A serine near the end of a helix marks the centre of this site on the bacterial Glcg protein, with small alanines beside it and charged residues farther out. The binder is an antibody Fv. Every structure and binding effect here is a computed estimate, untested by experiment.

Target: MVQTSTSTRTVELITADTALAAVKAGLKESQNLGANVSIAVYNSLLTLVAFAHGDGAPPHSVETSKRKAQTAASTRRPTGNFADHLAVALPLASGNLLTNLGGGLPIRFGGVYVGAIGVGGGTVEQDIAIAKAALSAIGAEPIN

Starting binder: VH: EVQLVESGGGLIQPGGSLRLSCVVSGFTIDDYAMSWIRQAPGKGLEWVSVIYANDRTYYADSVKGRFTISRDSSQNTLYLQMNSLRAEDTAVYYCARDFYTKGAWGQGTLVTVSS VL: DIQMTQSPSPLSASVGDRVTITCQASQDISYGLNWYQQKPGKAPKLLIHDASKLQAGVPSRFSGSGSGTDFTFTISSLQPEDIATYYCQQLYRLPLTFGGGTKVEIK

The predicted pose of the binder on its target:
């Protein structure tokens, strides 16, 4: 029987175990850097898969880490690089779903996009370094 | 200070088995990707195996089915169980942490597989 | 598998020369490339990660550039202590393959 499936498509989603490992690795790196952060991992369907509010992280980092992850999940690119004419317009047009704050990174395995991570509460440089350490720990593709 | 110290190398006959150990200090082994890399005498570097923080393991084709990477969190130690050793497995074996941003290597342990 | 082709091999230069080593990936690896220095009888040492970012404590005469498939490692002014074999490694996909190495010697 020849099967044709032209009405549906398949997507790959990060597993809970892998997302939790990423969050744990990120929290450890935040301790190494002396930063107190929140870390969120979303899948490619914008479902929250794993989250931690690190001890001492500023309360606003709960939302900013999530927005960074949602932005990287939507754009499939690191956050903080909107063109100038979109830097305010896209956050406004998306009802603050999207943010131009650095610290969000997409998650890929073997070229396959599966979700994104967002880190908030440190400096932008610290947030990015924490996100990269988390990706490295789970074997996700490096992001520059 | 990050340190990685390999041990367990030695001379073994073909078909034999060895277990390499890598004791680490300065970081928790569970939080990082950990790898074994080998270098045959006078040759370049060859990746052998990796274990990630989510416990997923991967192997080079040349060692699949013969080598097993593992770790013991309570001893902060990485292992490489090497079975059915061949002459071409002769190399210095290095353990290494995280290649992406915080790479650190041990000094290596020599494995010689010879009749 | 992603093959990493490294050139030249070997390389001979004088103290003070600008030394350039190239590494070519068989497919696009974005910025997922590291450079290592291995001195005789020693373990490799990570010099550059993410194609261009220097590790802490690495002298500024070392630099890296490139993305995609073509990468360059440069020593701006070769010093006697830079005698070593240099390796690139892609970190984009398993297996995490290395280049063949470039032995740098002082002539």
């Amino acid at each position: 029987m020849v099967q044709t499936s032209t009405s549906t498509r398949t997507v790959e989603l990060i597993t809970a175990d892998t997302a939790l490992a990423a969050v744990k690795a990120g929290l450890k790196e935040s301790q190494n850097l002396g930063a107190n952060v929140s870390i969120a991992v979303y899948n490619s369907l914008l479902t929250l898969v794993a989250f931690a509010h690190g001890d001492g992280a500023p309360p606003h980092s709960v939302e900013t880490s999530k927005r960074k992850a949602q932005t990287a999940a939507s754009t499939r690119r690191p956050t903080g690089n909107f063109a100038d004419h979109l830097a305010v317009a896209l956050p406004l047009a998306s009802g603050n779903l999207l943010t131009n704050l650095g610290g969000g990174l997409p998650i890929r395995f073997g070229g396959v996009y599966v979700g994104a991570i967002g880190v908030g509460g440190g400096t932008v440089e610290q947030d990015i370094a924490i996100a990269k350490a988390a990706l490295s720990a789970i074997g996700a593709e490096p992001i520059n | 200070e990050v340190q990685l110290v390999e041990s367990g190398g030695g001379l073994i006959q073909p078909g034999g088995s060895l277990r390499l150990s890598c004791v680490v200090s300065g970081f928790t082994i569970d939080d990082y990707a950990m790898s074994w890399i080998r270098q045959a005498p006078g040759k370049g570097l060859e990746w052998v195996s990796v274990i990630y923080a989510n416990d997923r393991t991967y192997y080079a084709d040349s060692v699949k089915g013969r080598f097993t990477i593992s770790r013991d969190s309570s001893q902060n130690t990485l292992y490489l169980q090497m079975n059915s050793l061949r002459a071409e497995d002769t190399a210095v074996y290095y353990c290494a942490r995280d290649f992406y941003t915080k790479g650190a290597w041990g000094q290596g342990t020599l494995v010689t597989v010879s009749s | 598998d992603i093959q990493m082709t490294q050139s030249p091999s070997p390389l001979s230069a004088s103290v003070g020369d600008r030394v350039t080593i190239t590494c070519q990936a068989s497919q696009d690896i974005s910025y997922g490339l590291n450079w290592y220095q291995q001195k005789p009888g020693k373990a490799p040492k990570l010099l550059i990660h993410d194609a261009s970012k220097l590790q802490a404590g690495v002298p500024s005469r070392f630099s890296g550039s490139g993305s995609g498939t073509d990468f360059t490692f440069t020593i701006s002014s070769l010093q006697p202590e830079d005698i070593a074999t240099y390796y690139c490694q892609q970190l984009y996909r398993l297996p995490l393959t290395f280049g063949g190495g470039t032995k740098v010697e002082i002539k």

Numbering is sequential along each chain rather than by an antibody scheme. Binder residues carry VH or VL, and unprefixed residues, such as that serine, S136, are the target's.

Q: Could VH K102→P boost the binder's affinity for the target?

A: No, predicted binding falls. This CDR-H3 lysine forms a salt bridge with E29, whereas the proline variant cannot be placed reliably. Proline removes the charge and constrains the backbone, and either might be responsible.

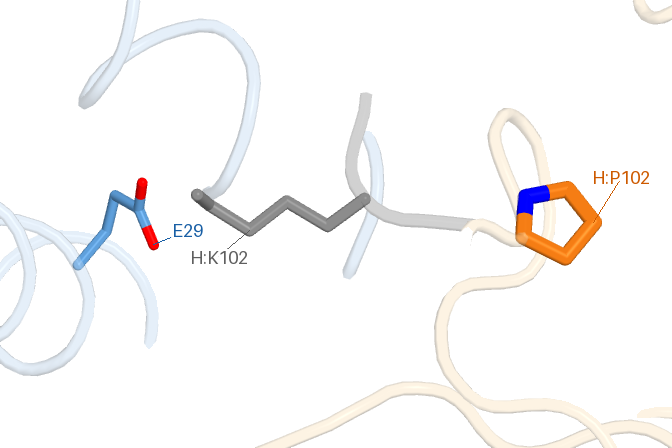
VH K102→P near E29, laid onto the parent's pose, with the old side chain gray, the new one orange and target residues blue. Only one of the repeated predictions is pictured each time, with dashes for its possible hydrogen bonds; the text counts only contacts that most of the models share.

Q: In the model, do VH D31→N and VH Y52→L together tighten or loosen the complex?

A: They loosen the modelled complex greatly. VH D31 in CDR-H1 rests against K28, and VH Y52 in CDR-H2 covers A137, I138 and G139. No dependable binding geometry emerges afterward, and this round cannot divide the blame between the swaps.

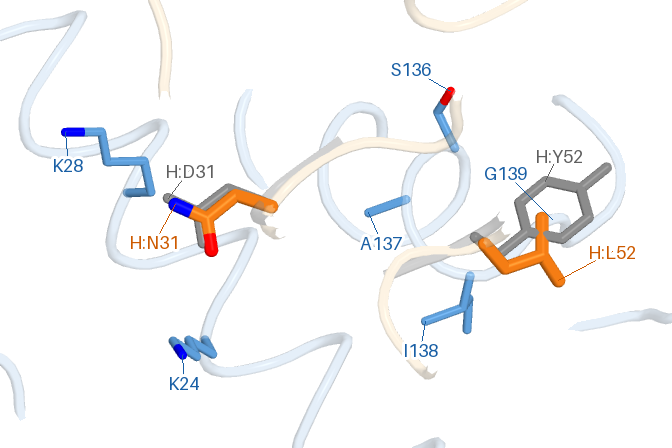
VH D31→N and VH Y52→L, with K24, K28 and S136 through G139.

Q: If VH D98→N and VL Y92→F were made, would binding suffer?

A: No, predicted binding improves greatly, and this variant becomes the parent sequence. In CDR-H3, VH D98 hydrogen-bonds to S136, and the neutral asparagine holds that serine through a backbone hydrogen bond. In CDR-L3, VL F92 gives up the tyrosine's hydrogen bond to E141 but lies against both E141 and P142. VH Y100 also gains contact with A133.

Shedding a charge and a hydroxyl may make the interface easier to bury, though neither swap can be credited alone.

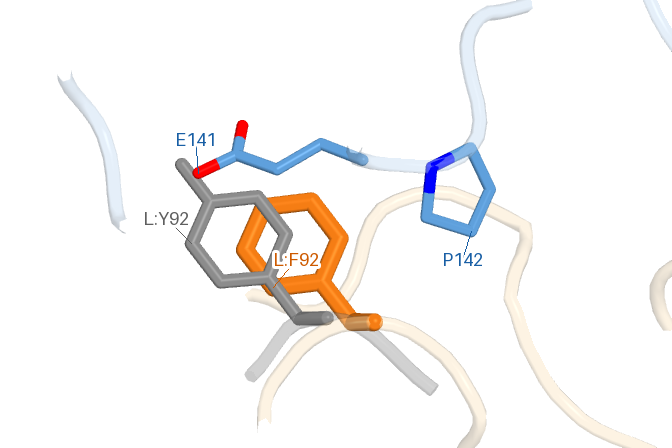
VL Y92→F beside E141 and P142.

Q: Can the VH Y32→L variant out-bind the parent sequence?

A: No, it is predicted to fall far short. The CDR-H1 tyrosine only grazes K28 and N32, and the leucine just brushes A137. The binder shifts, however, and VH Y100 loses its contact with K132. The ring may help set the binder's orientation despite touching so little.

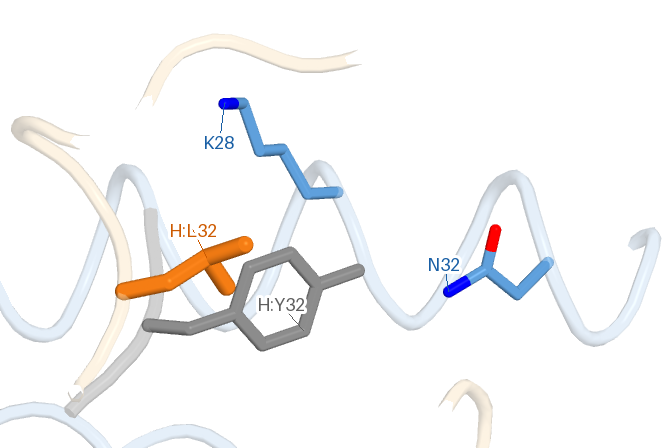
VH Y32→L near K28 and N32.

Q: Is VH Y52→A likely to make the binder stickier?

A: No, it is predicted to be far less sticky. In the parent sequence the ring lies over I138 and G139, and with alanine the model finds no convincing fit. Glycine leaves the target's backbone exposed, a surface that a broad ring probably covers much better than a methyl group.

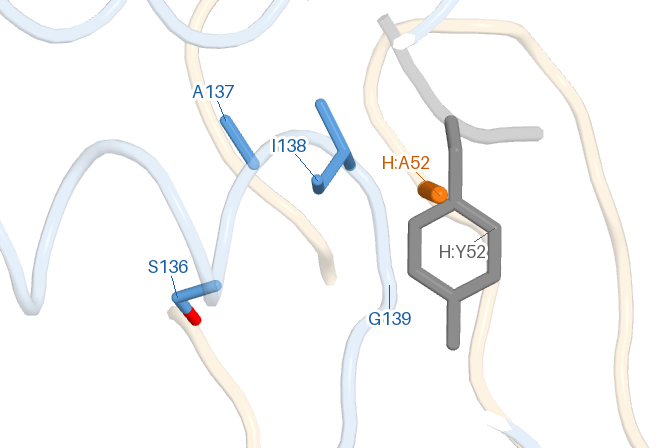
VH Y52→A with S136, A137, I138 and G139.

Q: Is VH Y100→K affinity-enhancing, affinity-reducing or neutral?

A: Strongly affinity-reducing, by prediction. This CDR-H3 tyrosine leans on K132, A133 and S136, while the lysine variant has no trustworthy placement. A flat packing surface is lost, and the new positive charge may be repelled by K132.

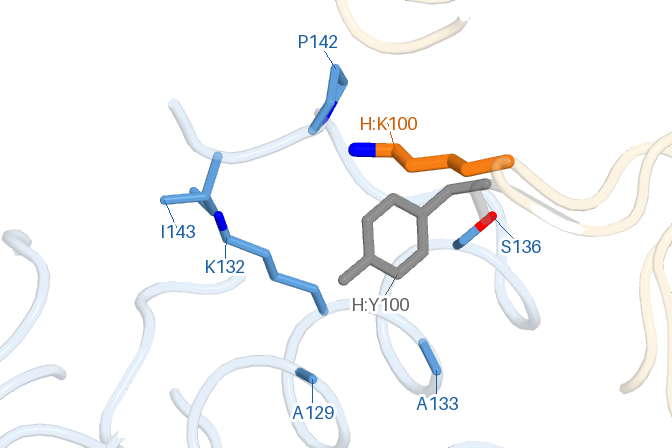
VH Y100→K with K132, A133, S136 and P142.

Q: Could VH D31→E together with VL R93→Y boost affinity?

A: No, computed binding drops sharply. In the parent sequence, VH D31 forms a salt bridge with K24, while VL R93 in CDR-L3 pairs with E141 and touches G110. The variant's contacts are too uncertain to read. Tyrosine cannot replace arginine's charge, but this round does not isolate that cost.

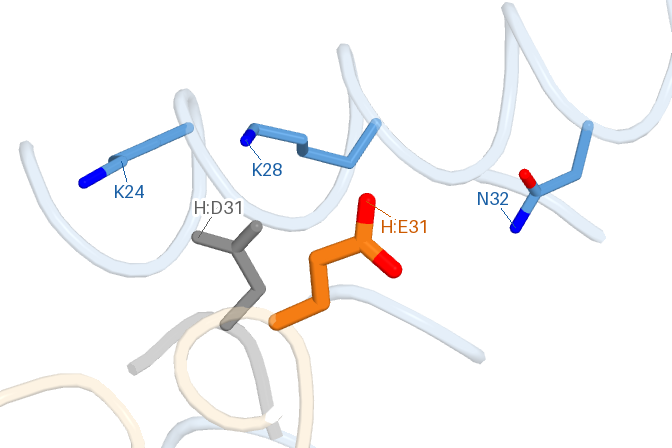
VH D31→E with K24, K28 and N32.

Q: Does VH Y100→H tighten or loosen the modelled complex?

A: Neither, as predicted binding is about the same, and the tyrosine stays. Histidine keeps the contact with S136 and trades K132 and A133 for P142. Set beside the lysine result, this suggests that a flat, mostly uncharged ring is what matters here.

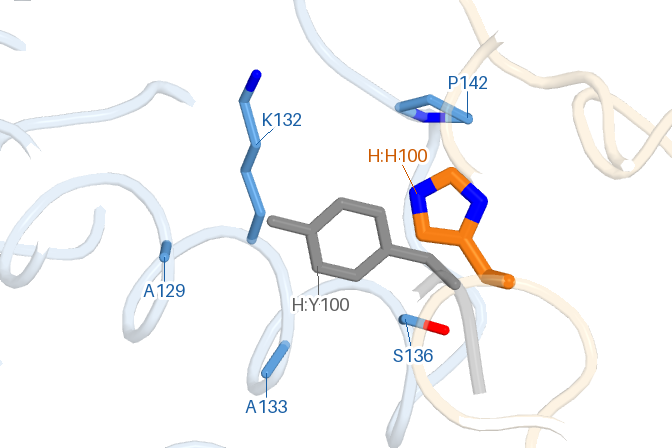
VH Y100→H with K132, A133, S136 and P142.

Q: If VH N54→L were made, would binding suffer?

A: No, it is expected to hold roughly steady, and the swap is not kept. The CDR-H2 asparagine hydrogen-bonds to T18, whereas leucine settles against D17 and A21. Among other small rearrangements, VH R56 picks up a hydrogen bond to T18, so gains and losses may cancel.

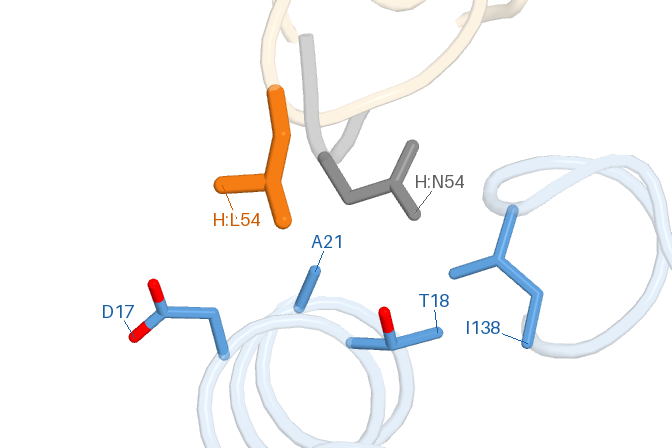
VH N54→L with D17, T18, A21 and I138.

Q: Can a variant with only VH D31→E out-bind the parent sequence?

A: No, it falls far short in the model. Aspartate pairs with K24, yet glutamate, with the same charge and one more methylene, yields no credible complex. The contacts do not explain so large a loss. This swap could by itself account for the result of its earlier pairing with VL R93→Y.

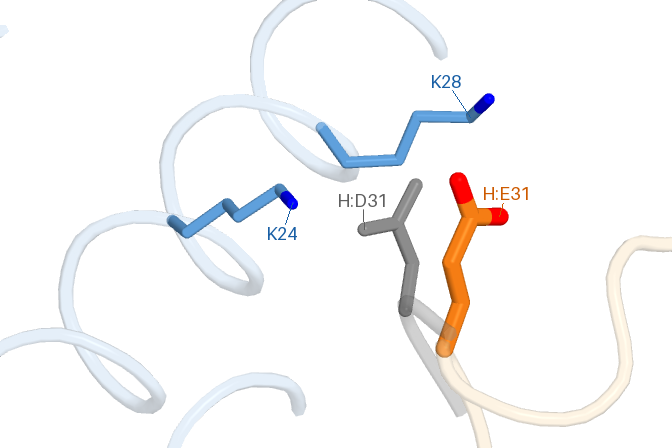
VH D31→E beside K24 and K28.

Q: Is VH N98→L likely to make the binder stickier?

A: No, much less sticky is the prediction. Asparagine makes the backbone hydrogen bond with S136, and the leucine variant cannot be positioned with any assurance. Since aspartate also bonds to S136, this spot probably needs a small polar side chain.

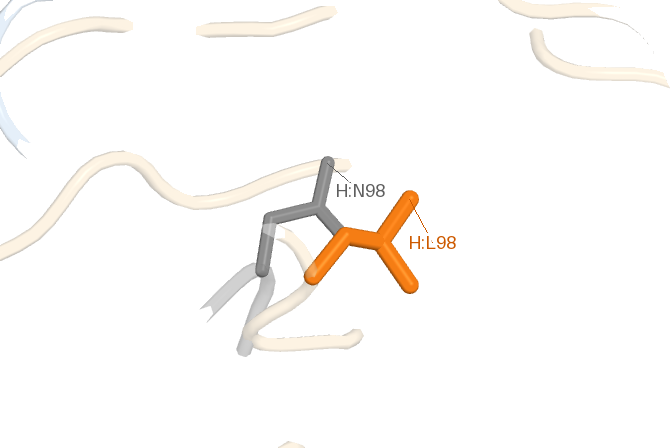
VH N98→L laid onto the parent's pose, with no target residue near enough to draw.

Q: How would you classify VL F92→M: affinity-enhancing, affinity-reducing or neutral?

A: Affinity-enhancing in the model, so it joins the parent sequence. Methionine lies against E141 and P142, as phenylalanine does. Elsewhere, VH Y32 gains a hydrogen bond to N32, and VH Y100 exchanges A133 for P142. A flexible nonpolar chain may let neighbouring loops settle better than either ring does.

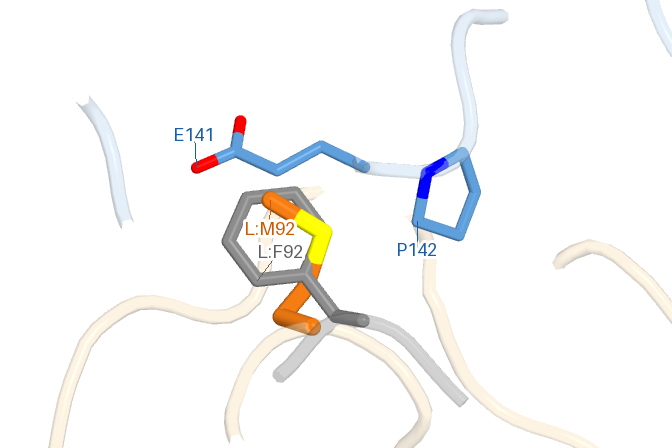
VL F92→M beside E141 and P142.

Q: Could VH A53→E with VH F99→M boost affinity?

A: No, predicted binding is greatly reduced. VH A53 in CDR-H2 nestles against A137, their backbones hydrogen-bonded, and VH F99 in CDR-H3 covers A133 and S136. The variant finds no reliable seat. Glutamate may crowd that close approach, or the ring may be missed, or both.

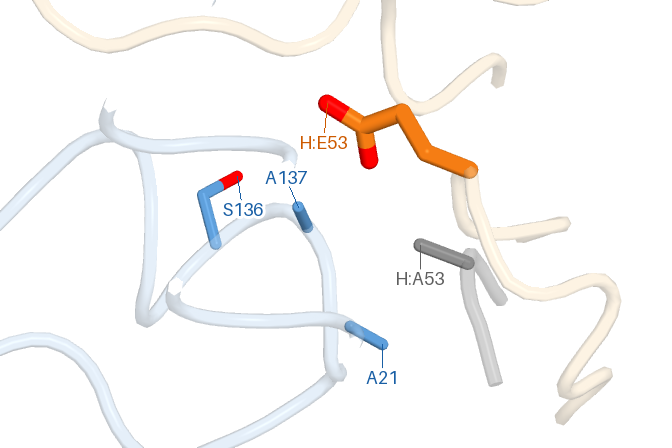
VH A53→E with A21, S136 and A137.

Q: In the model, does VH D31→Y tighten or loosen the complex?

A: It tightens the modelled complex and is carried forward. Aspartate forms a salt bridge with K24 and touches K28, while tyrosine spreads across K24, A25 and K28. VH Y100 also gains a hydrogen bond to the backbone of A140. Lysines have long hydrocarbon stems, and covering them may be worth more here than pairing with their charges.

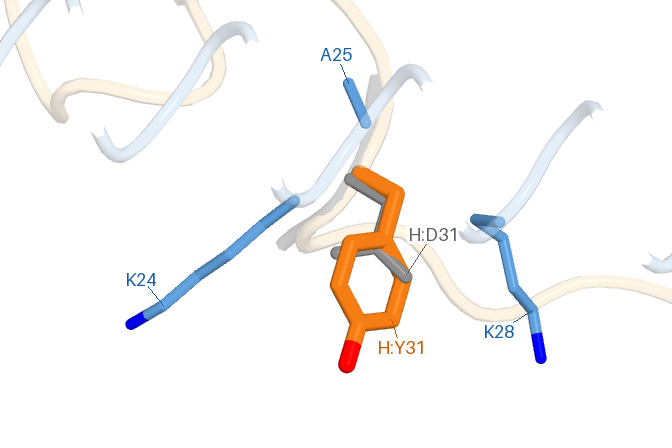
VH D31→Y with K24, A25 and K28.

The best design overall carries VH D31→Y, VH D98→N and VL Y92→M. It is predicted to bind far better than the start, and its interface is modelled with confidence.

Final binder: VH: EVQLVESGGGLIQPGGSLRLSCVVSGFTIDYYAMSWIRQAPGKGLEWVSVIYANDRTYYADSVKGRFTISRDSSQNTLYLQMNSLRAEDTAVYYCARNFYTKGAWGQGTLVTVSS VL: DIQMTQSPSPLSASVGDRVTITCQASQDISYGLNWYQQKPGKAPKLLIHDASKLQAGVPSRFSGSGSGTDFTFTISSLQPEDIATYYCQQLMRLPLTFGGGTKVEIK

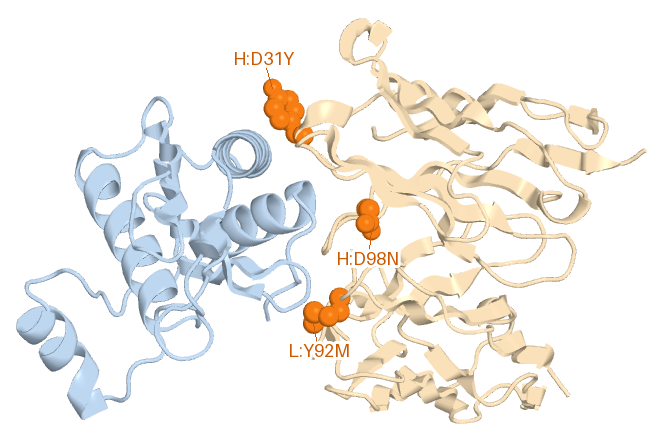
The whole final complex, target pale blue and binder pale orange, with side chains that differ from the start as orange spheres.

For this target, the predictions favor aromatic packing around a small polar centre. They prefer tyrosine at VH 31 across K24, A25 and K28, tyrosine at VH 32, and tyrosine at VH 52 over A137 through G139. Near S136 they favor a ring at VH 100 and a small polar residue at VH 98, where the best design has asparagine. Against E141 and P142, flexible nonpolar methionine fares best at VL 92, while VH 54 accepts either asparagine or leucine.

The predictions also support keeping VH A53, VH F99 and VL R93, although these are changed only in paired swaps. They disfavor stripping the rings from VH 32, VH 52 or VH 100, and placing glutamate at VH 31, leucine at VH 98 or proline at VH 102.